Scientist: One helix of the target, a bacterial Tyr recombinase domain-containing protein, presents a glycine to the binder, a spot with no side chain among much larger neighbours. The target sequence is: MKPPKKIKNSARRVREHLTPAEIDALIHAAKSTGRHGLRDATMILMAFRHGLRVSELVSLRWSHVDLKQGLLYVVRLKNGIASQHPLFGPELRALRQLQRDYPDTDYIFMSERLSPMTTDTFRKIVARAGELAKIGMPIHPHMLRHSTGFKLANDGRDTRSIQHYLGHKNIQHTVRYTEIAAIRFKEFWND

The starting design, a minibinder of 64 residues in three helices, is: SWEEYDKKEEEFEKEFEELMKKLEKAKSDEEIKEALDDFFRKGYKIFGNPEIVFNLFLIMMSFQ

How should I read the comparisons?

Colleague: The structures and all shifts in binding come from computation, not from measurement. Each round makes one mutation in the binder and compares the result with the parent sequence, meaning the best design so far.

Scientist: The first round is I to D at position 59, in the binder's third helix. The isoleucine rests against that glycine, G149, and the target's G51, R145 and T148. What happens?

Colleague: The variant scores below the parent sequence and is set aside. It cannot be placed on the target with confidence, so there are no new contacts to describe. A plausible reason is the cost of stripping water from a charged group to fit it where a hydrocarbon sat.

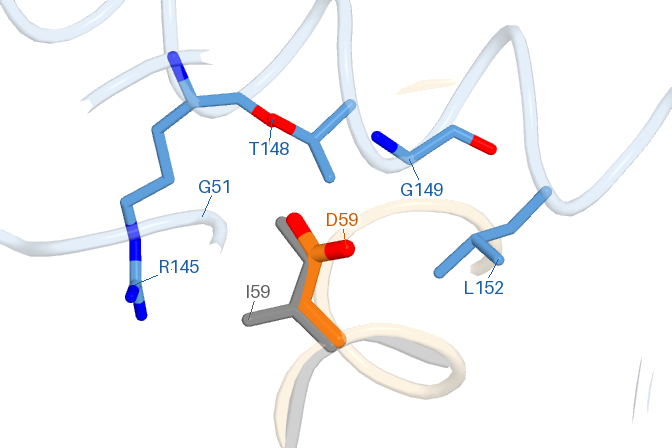
I to D at position 59, overlaid on the parent sequence's pose, with the old side chain gray, the new one orange and target residues G51, R145, T148 and G149 blue. Here and below, any dashes link polar atoms that lie close in one sampled model; only those that persist from model to model count as bonds in the text.

Scientist: What about S to F at position 62? That serine, in the same helix, touches the target's Y165 and L166 and has a backbone hydrogen bond to its H85.

Colleague: Computed binding goes up, and F62 enters the parent sequence. The ring lies among the target's L152, I162, L166, T174 and T178, and the backbone bond now goes to target H168. Binder residues F57, L58 and M61 also gain contact with T178, although Y5 and F63 lose some packing. The phenylalanine probably fills a largely nonpolar hollow that serine is too small to occupy.

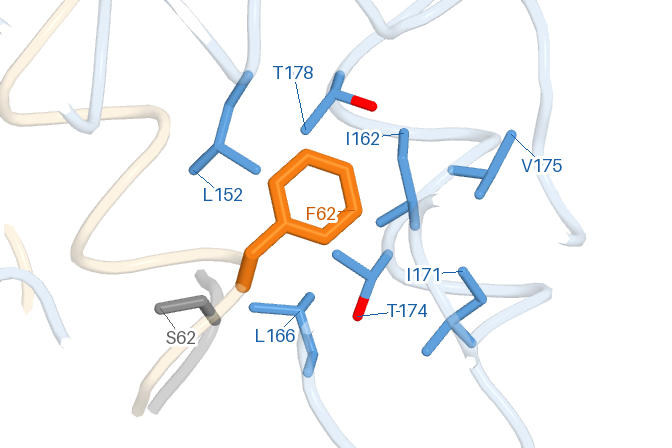
S to F at position 62, with target residues L152, I162, L166, T174 and T178.

Scientist: In the binder's second helix, F40 touches the target's A181 and W189. How does F to V at position 40 fare?

Colleague: It is predicted to diminish binding, so F40 stays. Valine meets the target's F185, F188 and W189 but not A181, and the binder's F54 loses A181 too. Although binder V53 picks up F185, the smaller side chain seems to support this part of the interface less well than the ring.

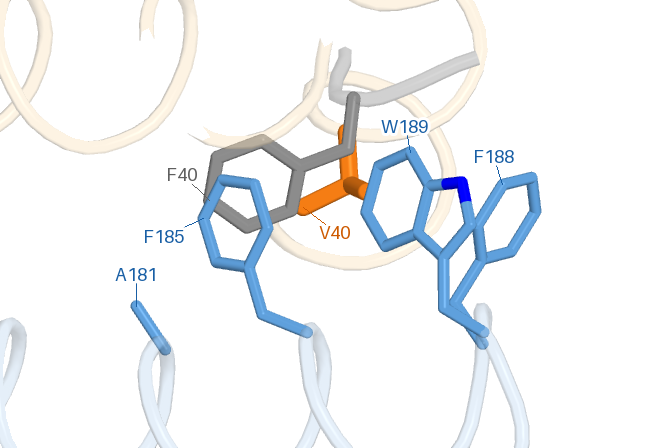
F to V at position 40, with target residues A181, F185, F188 and W189.

Scientist: Next is E to H at position 51, near the start of the third helix, where the glutamate hydrogen-bonds to the target's H17.

Colleague: That is predicted to be neutral, and the parent sequence keeps E51. Histidine touches the target's D191 and hydrogen-bonds to it, so one polar contact may simply replace another of similar worth.

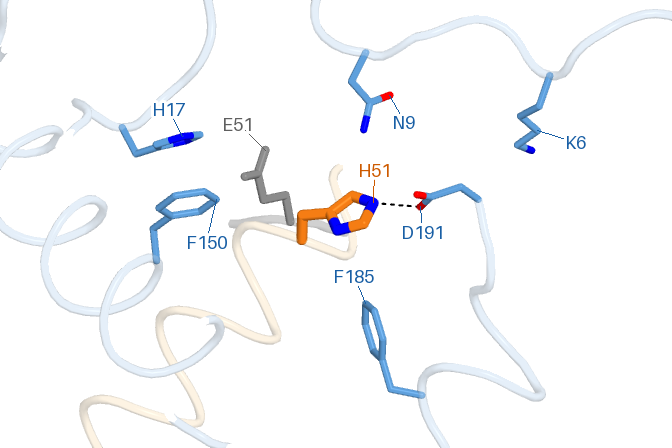
E to H at position 51, with target residues H17, F150 and D191.

Scientist: The binder's first helix lays W2 against the target's R123, H140 and H142. What comes of W to K at position 2?

Colleague: Computed binding hardly moves, and W2 is retained. Lysine gives up that packing and puts a positive charge near R123, which is also positive. Tolerance of both changes suggests that this end of the helix contributes little.

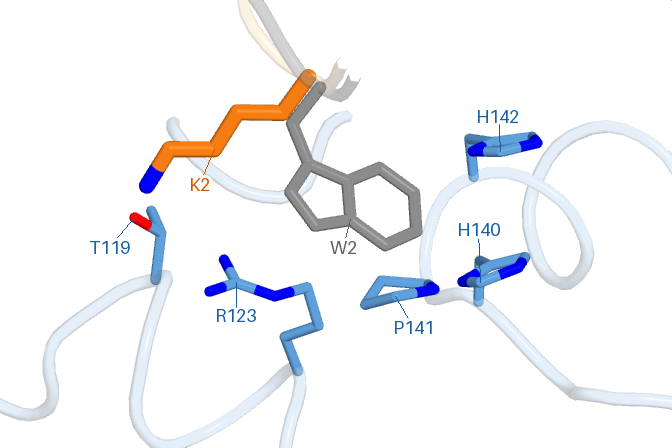
W to K at position 2, with target residues R123, H140 and H142.

Scientist: And N to A at position 55? This third-helix asparagine sits against the target's G149.

Colleague: The mutation is predicted to boost binding and is carried forward. Alanine touches both G149 and F150 of the target, while the binder's E51 gains contact with F150 and its Y5 with target H146. Glycine lets a neighbouring helix come close, and a methyl group probably suits that tight space better than a larger, polar amide.

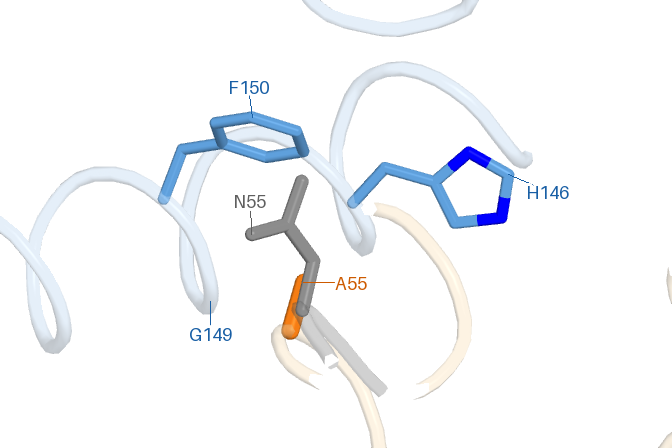
N to A at position 55, with target residues H146, G149 and F150.

Scientist: Now take W to D at position 2. In the current parent sequence, the tryptophan touches only the target's R123.

Colleague: The two score about level, so W2 remains. Aspartate lies against R123 and forms a salt bridge with it, and the binder's I52 reaches target F150. Neither charge at position 2 makes a clear difference, perhaps because surrounding water weakens the interaction.

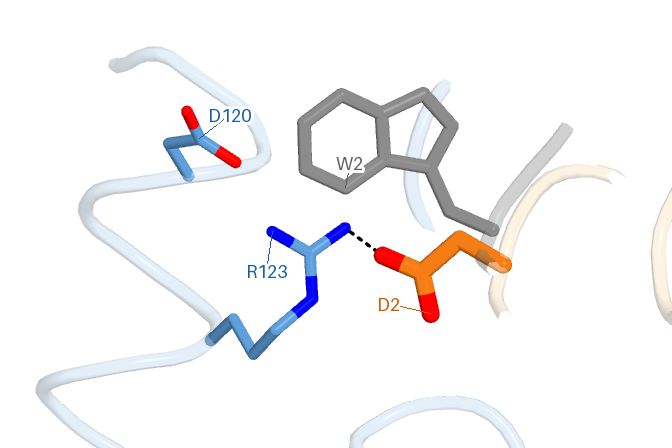
W to D at position 2, with target residues D120 and R123.

Scientist: Farther along the first helix, L23 leans on the target's Y177. What does L to I at position 23 do?

Colleague: It leaves predicted binding about where it was and is not adopted. Isoleucine also touches Y177, so this contact apparently does not depend on where the side chain branches.

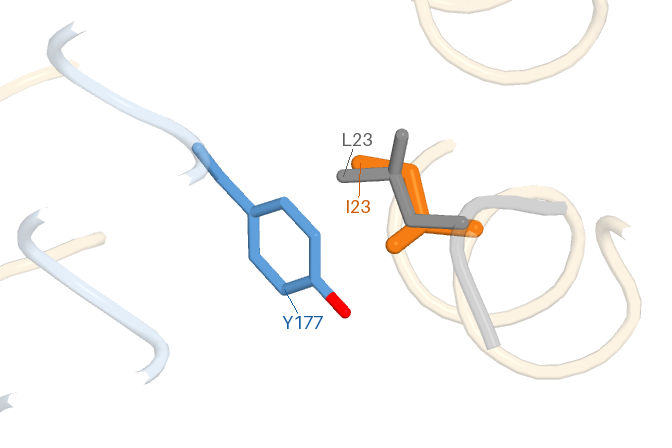
L to I at position 23, with target residue Y177.

Scientist: How about F to N at position 57, where the third-helix ring covers the target's T178 and A181?

Colleague: Computed binding goes down, and F57 is kept. Asparagine hydrogen-bonds to target Y177 in place of that packing. The binder's I32, F54 and A55 lose contact with the target's Y177, A181 and G149, respectively. Binder E51 gains hydrogen bonds to the target backbone at E16 and H17, but the new polar contacts seem not to repay the lost nonpolar fit.

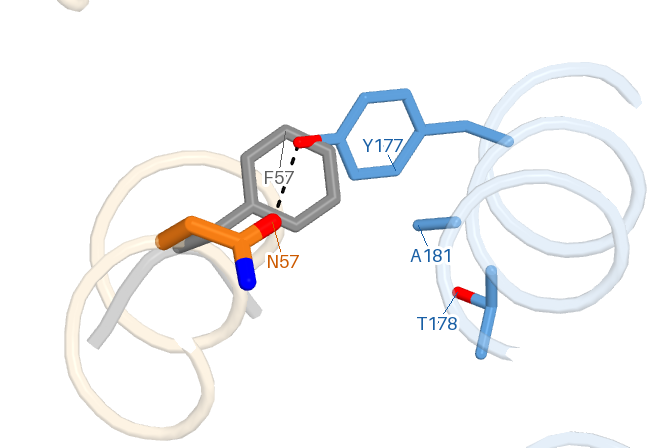
F to N at position 57, with target residues Y177, T178 and A181.

Scientist: Then comes A to S at position 55. The alanine is against the target's G149 and F150.

Colleague: Serine is predicted to be deleterious, so alanine stays. It touches the target's G149 and H146 and hydrogen-bonds to the H146 backbone, but neither it nor the binder's E51 contacts F150. Taken with the asparagine result, this suggests that the spot prefers a side chain that is nonpolar as well as small.

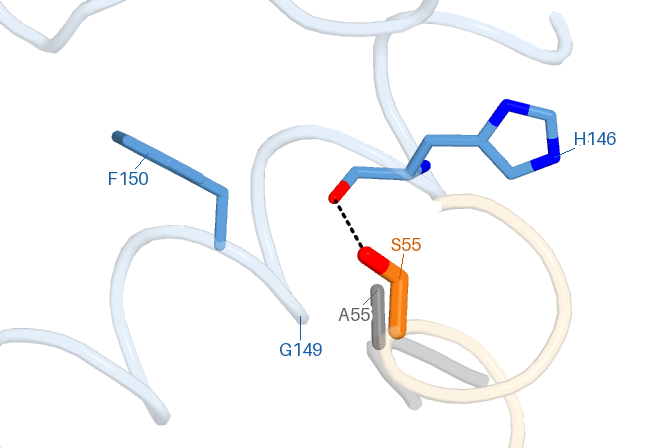
A to S at position 55, with target residues H146, G149 and F150.

Scientist: At the start of the binder's third helix, P50 meets the target's F185 and W189. What follows from P to K at position 50?

Colleague: The predicted effect is neutral, and the proline remains. Lysine keeps W189, loses F185 and forms a salt bridge with the target's D191. The gain and the loss may roughly cancel.

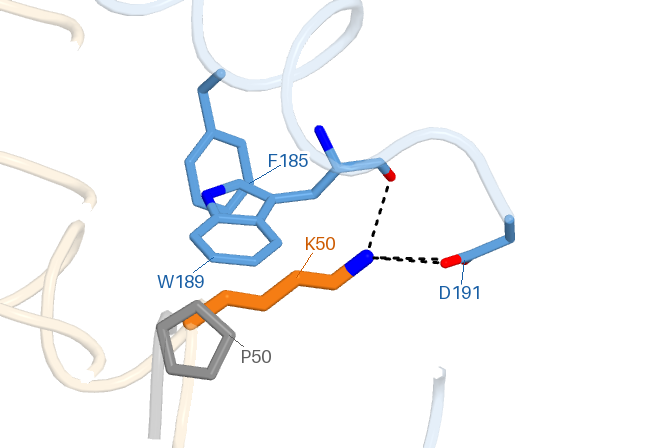
P to K at position 50, with target residues F185, W189 and D191.

Scientist: What of K to R at position 33? That second-helix lysine lies alongside the target's R184.

Colleague: It scores about the same as the parent sequence, which stays as it is. Arginine still rests on R184, with their positive charges close together, so the chemistry is probably too similar to matter.

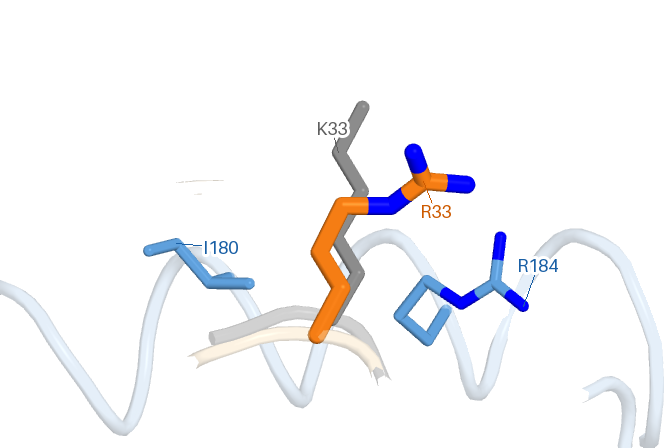
K to R at position 33, with target residues I180 and R184.

Scientist: And K to L at position 33, which takes away the charge next to the target's R184?

Colleague: Computed binding is again essentially unchanged, and K33 stays. Leucine only grazes the target's I180 and R184. Any relief from repulsion may be offset by poorer contact, or the position may just matter little.

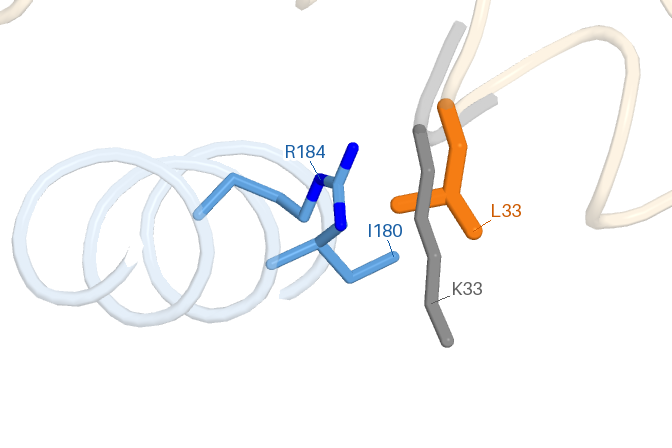
K to L at position 33, with target residues I180 and R184.

Scientist: This round has I to V at position 59. The isoleucine currently contacts the target's R145, T148 and G149.

Colleague: Valine scores above isoleucine and becomes part of the parent sequence. It keeps R145 and T148 and touches the target's G51 instead of G149. Being one carbon smaller but still branched and nonpolar, it may fit a confined space more comfortably, though the contacts alone do not settle the reason.

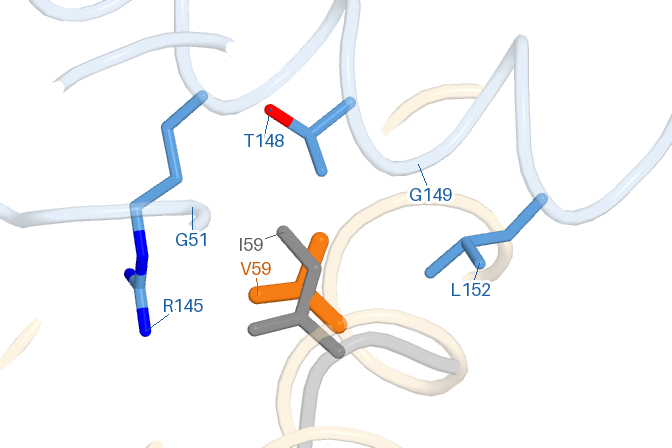
I to V at position 59, with target residues G51, R145, T148 and G149.

Scientist: One helical turn away, the binder's L56 rests on the target's R145 and H146. How does L to Y at position 56 turn out?

Colleague: It is predicted to diminish binding, so leucine is retained. Tyrosine keeps both contacts and adds a hydrogen bond to H146, and binder E10 gains a salt bridge with target R53. However, the binder's Y5 loses its packing on H146, its V59 loses R145, and its E13 comes near the like-charged E56 of the target. The larger ring may be displacing its neighbours.

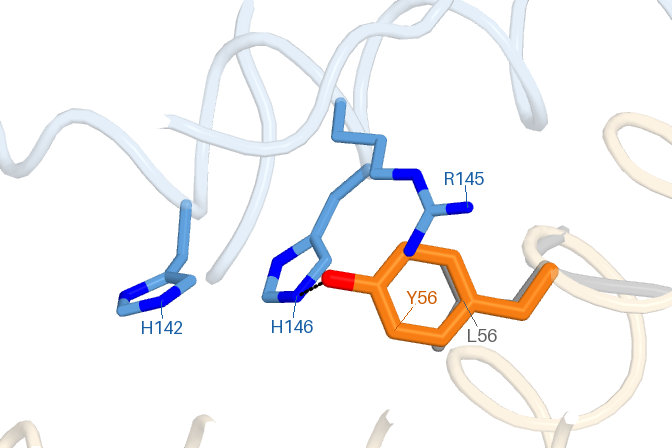
L to Y at position 56, with target residues H142, R145 and H146.

Scientist: What happens with V to Q at position 59, given that valine touches the target's G51, R145 and T148?

Colleague: The variant scores below the parent sequence, and V59 stays. Glutamine touches the same residues and hydrogen-bonds to R145 and the G51 backbone, while binder E51 bonds to the target backbone at E16 and H17. Yet binder A55 loses target G149, and binder L58 loses target L152. As with aspartate, a polar group seems ill suited here, and the extra length may disturb nearby packing.

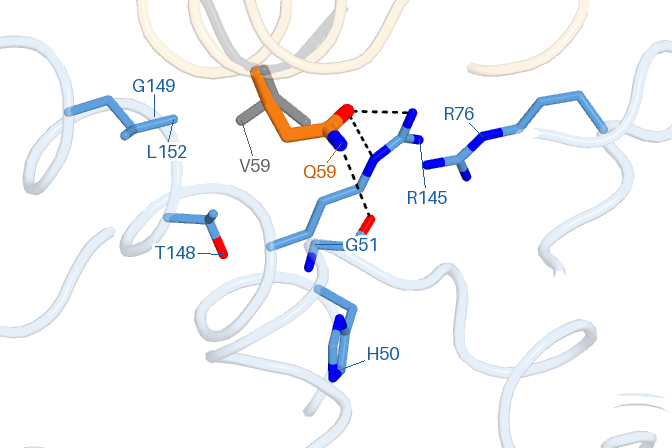
V to Q at position 59, with target residues G51, R145, T148, G149 and L152.

Scientist: And L to F at position 23, where the leucine touches the target's Y177?

Colleague: Computed binding holds about steady, so L23 is kept. Phenylalanine contacts Y177 just as leucine and isoleucine do, which suggests that several nonpolar shapes serve equally well.

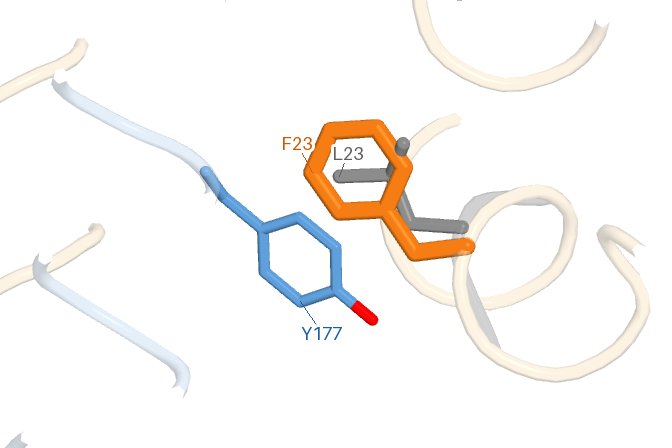
L to F at position 23, with target residue Y177.

Scientist: Which design comes out best overall?

Colleague: The one combining S to F at position 62, N to A at position 55 and I to V at position 59. It scores far above the starting design, and its interface is predicted with confidence. Its sequence is: SWEEYDKKEEEFEKEFEELMKKLEKAKSDEEIKEALDDFFRKGYKIFGNPEIVFALFLVMMFFQ

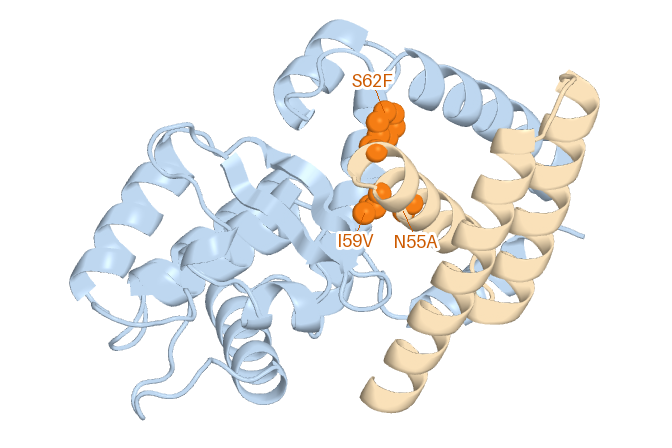
The whole final complex, with the target pale blue, the binder pale orange and the side chains that differ from the start as orange spheres.

Scientist: So what does this target want from a binder?

Colleague: The predictions favor a closely fitting, mostly nonpolar face on the binder's third helix, with each side chain sized to its spot. That means alanine at 55 against the target's G149 and F150, valine at 59 against its G51, R145 and T148, and phenylalanine at 62 among its L152, I162 and L166. They also favor keeping the binder's F40 and F57 over target A181, and leucine rather than tyrosine at 56.

Around this core, the binder's E9, E10, E13, D29 and D37 form modelled salt bridges with the target's R145, K78, R53, R176 and R184, respectively, though no round tests them directly. Binder positions 2, 23, 33, 50 and 51 tolerate the substitutions tried. The predictions argue against shrinking position 40 to valine and against polar side chains at 55, 57 and 59, even when these offer a new hydrogen bond.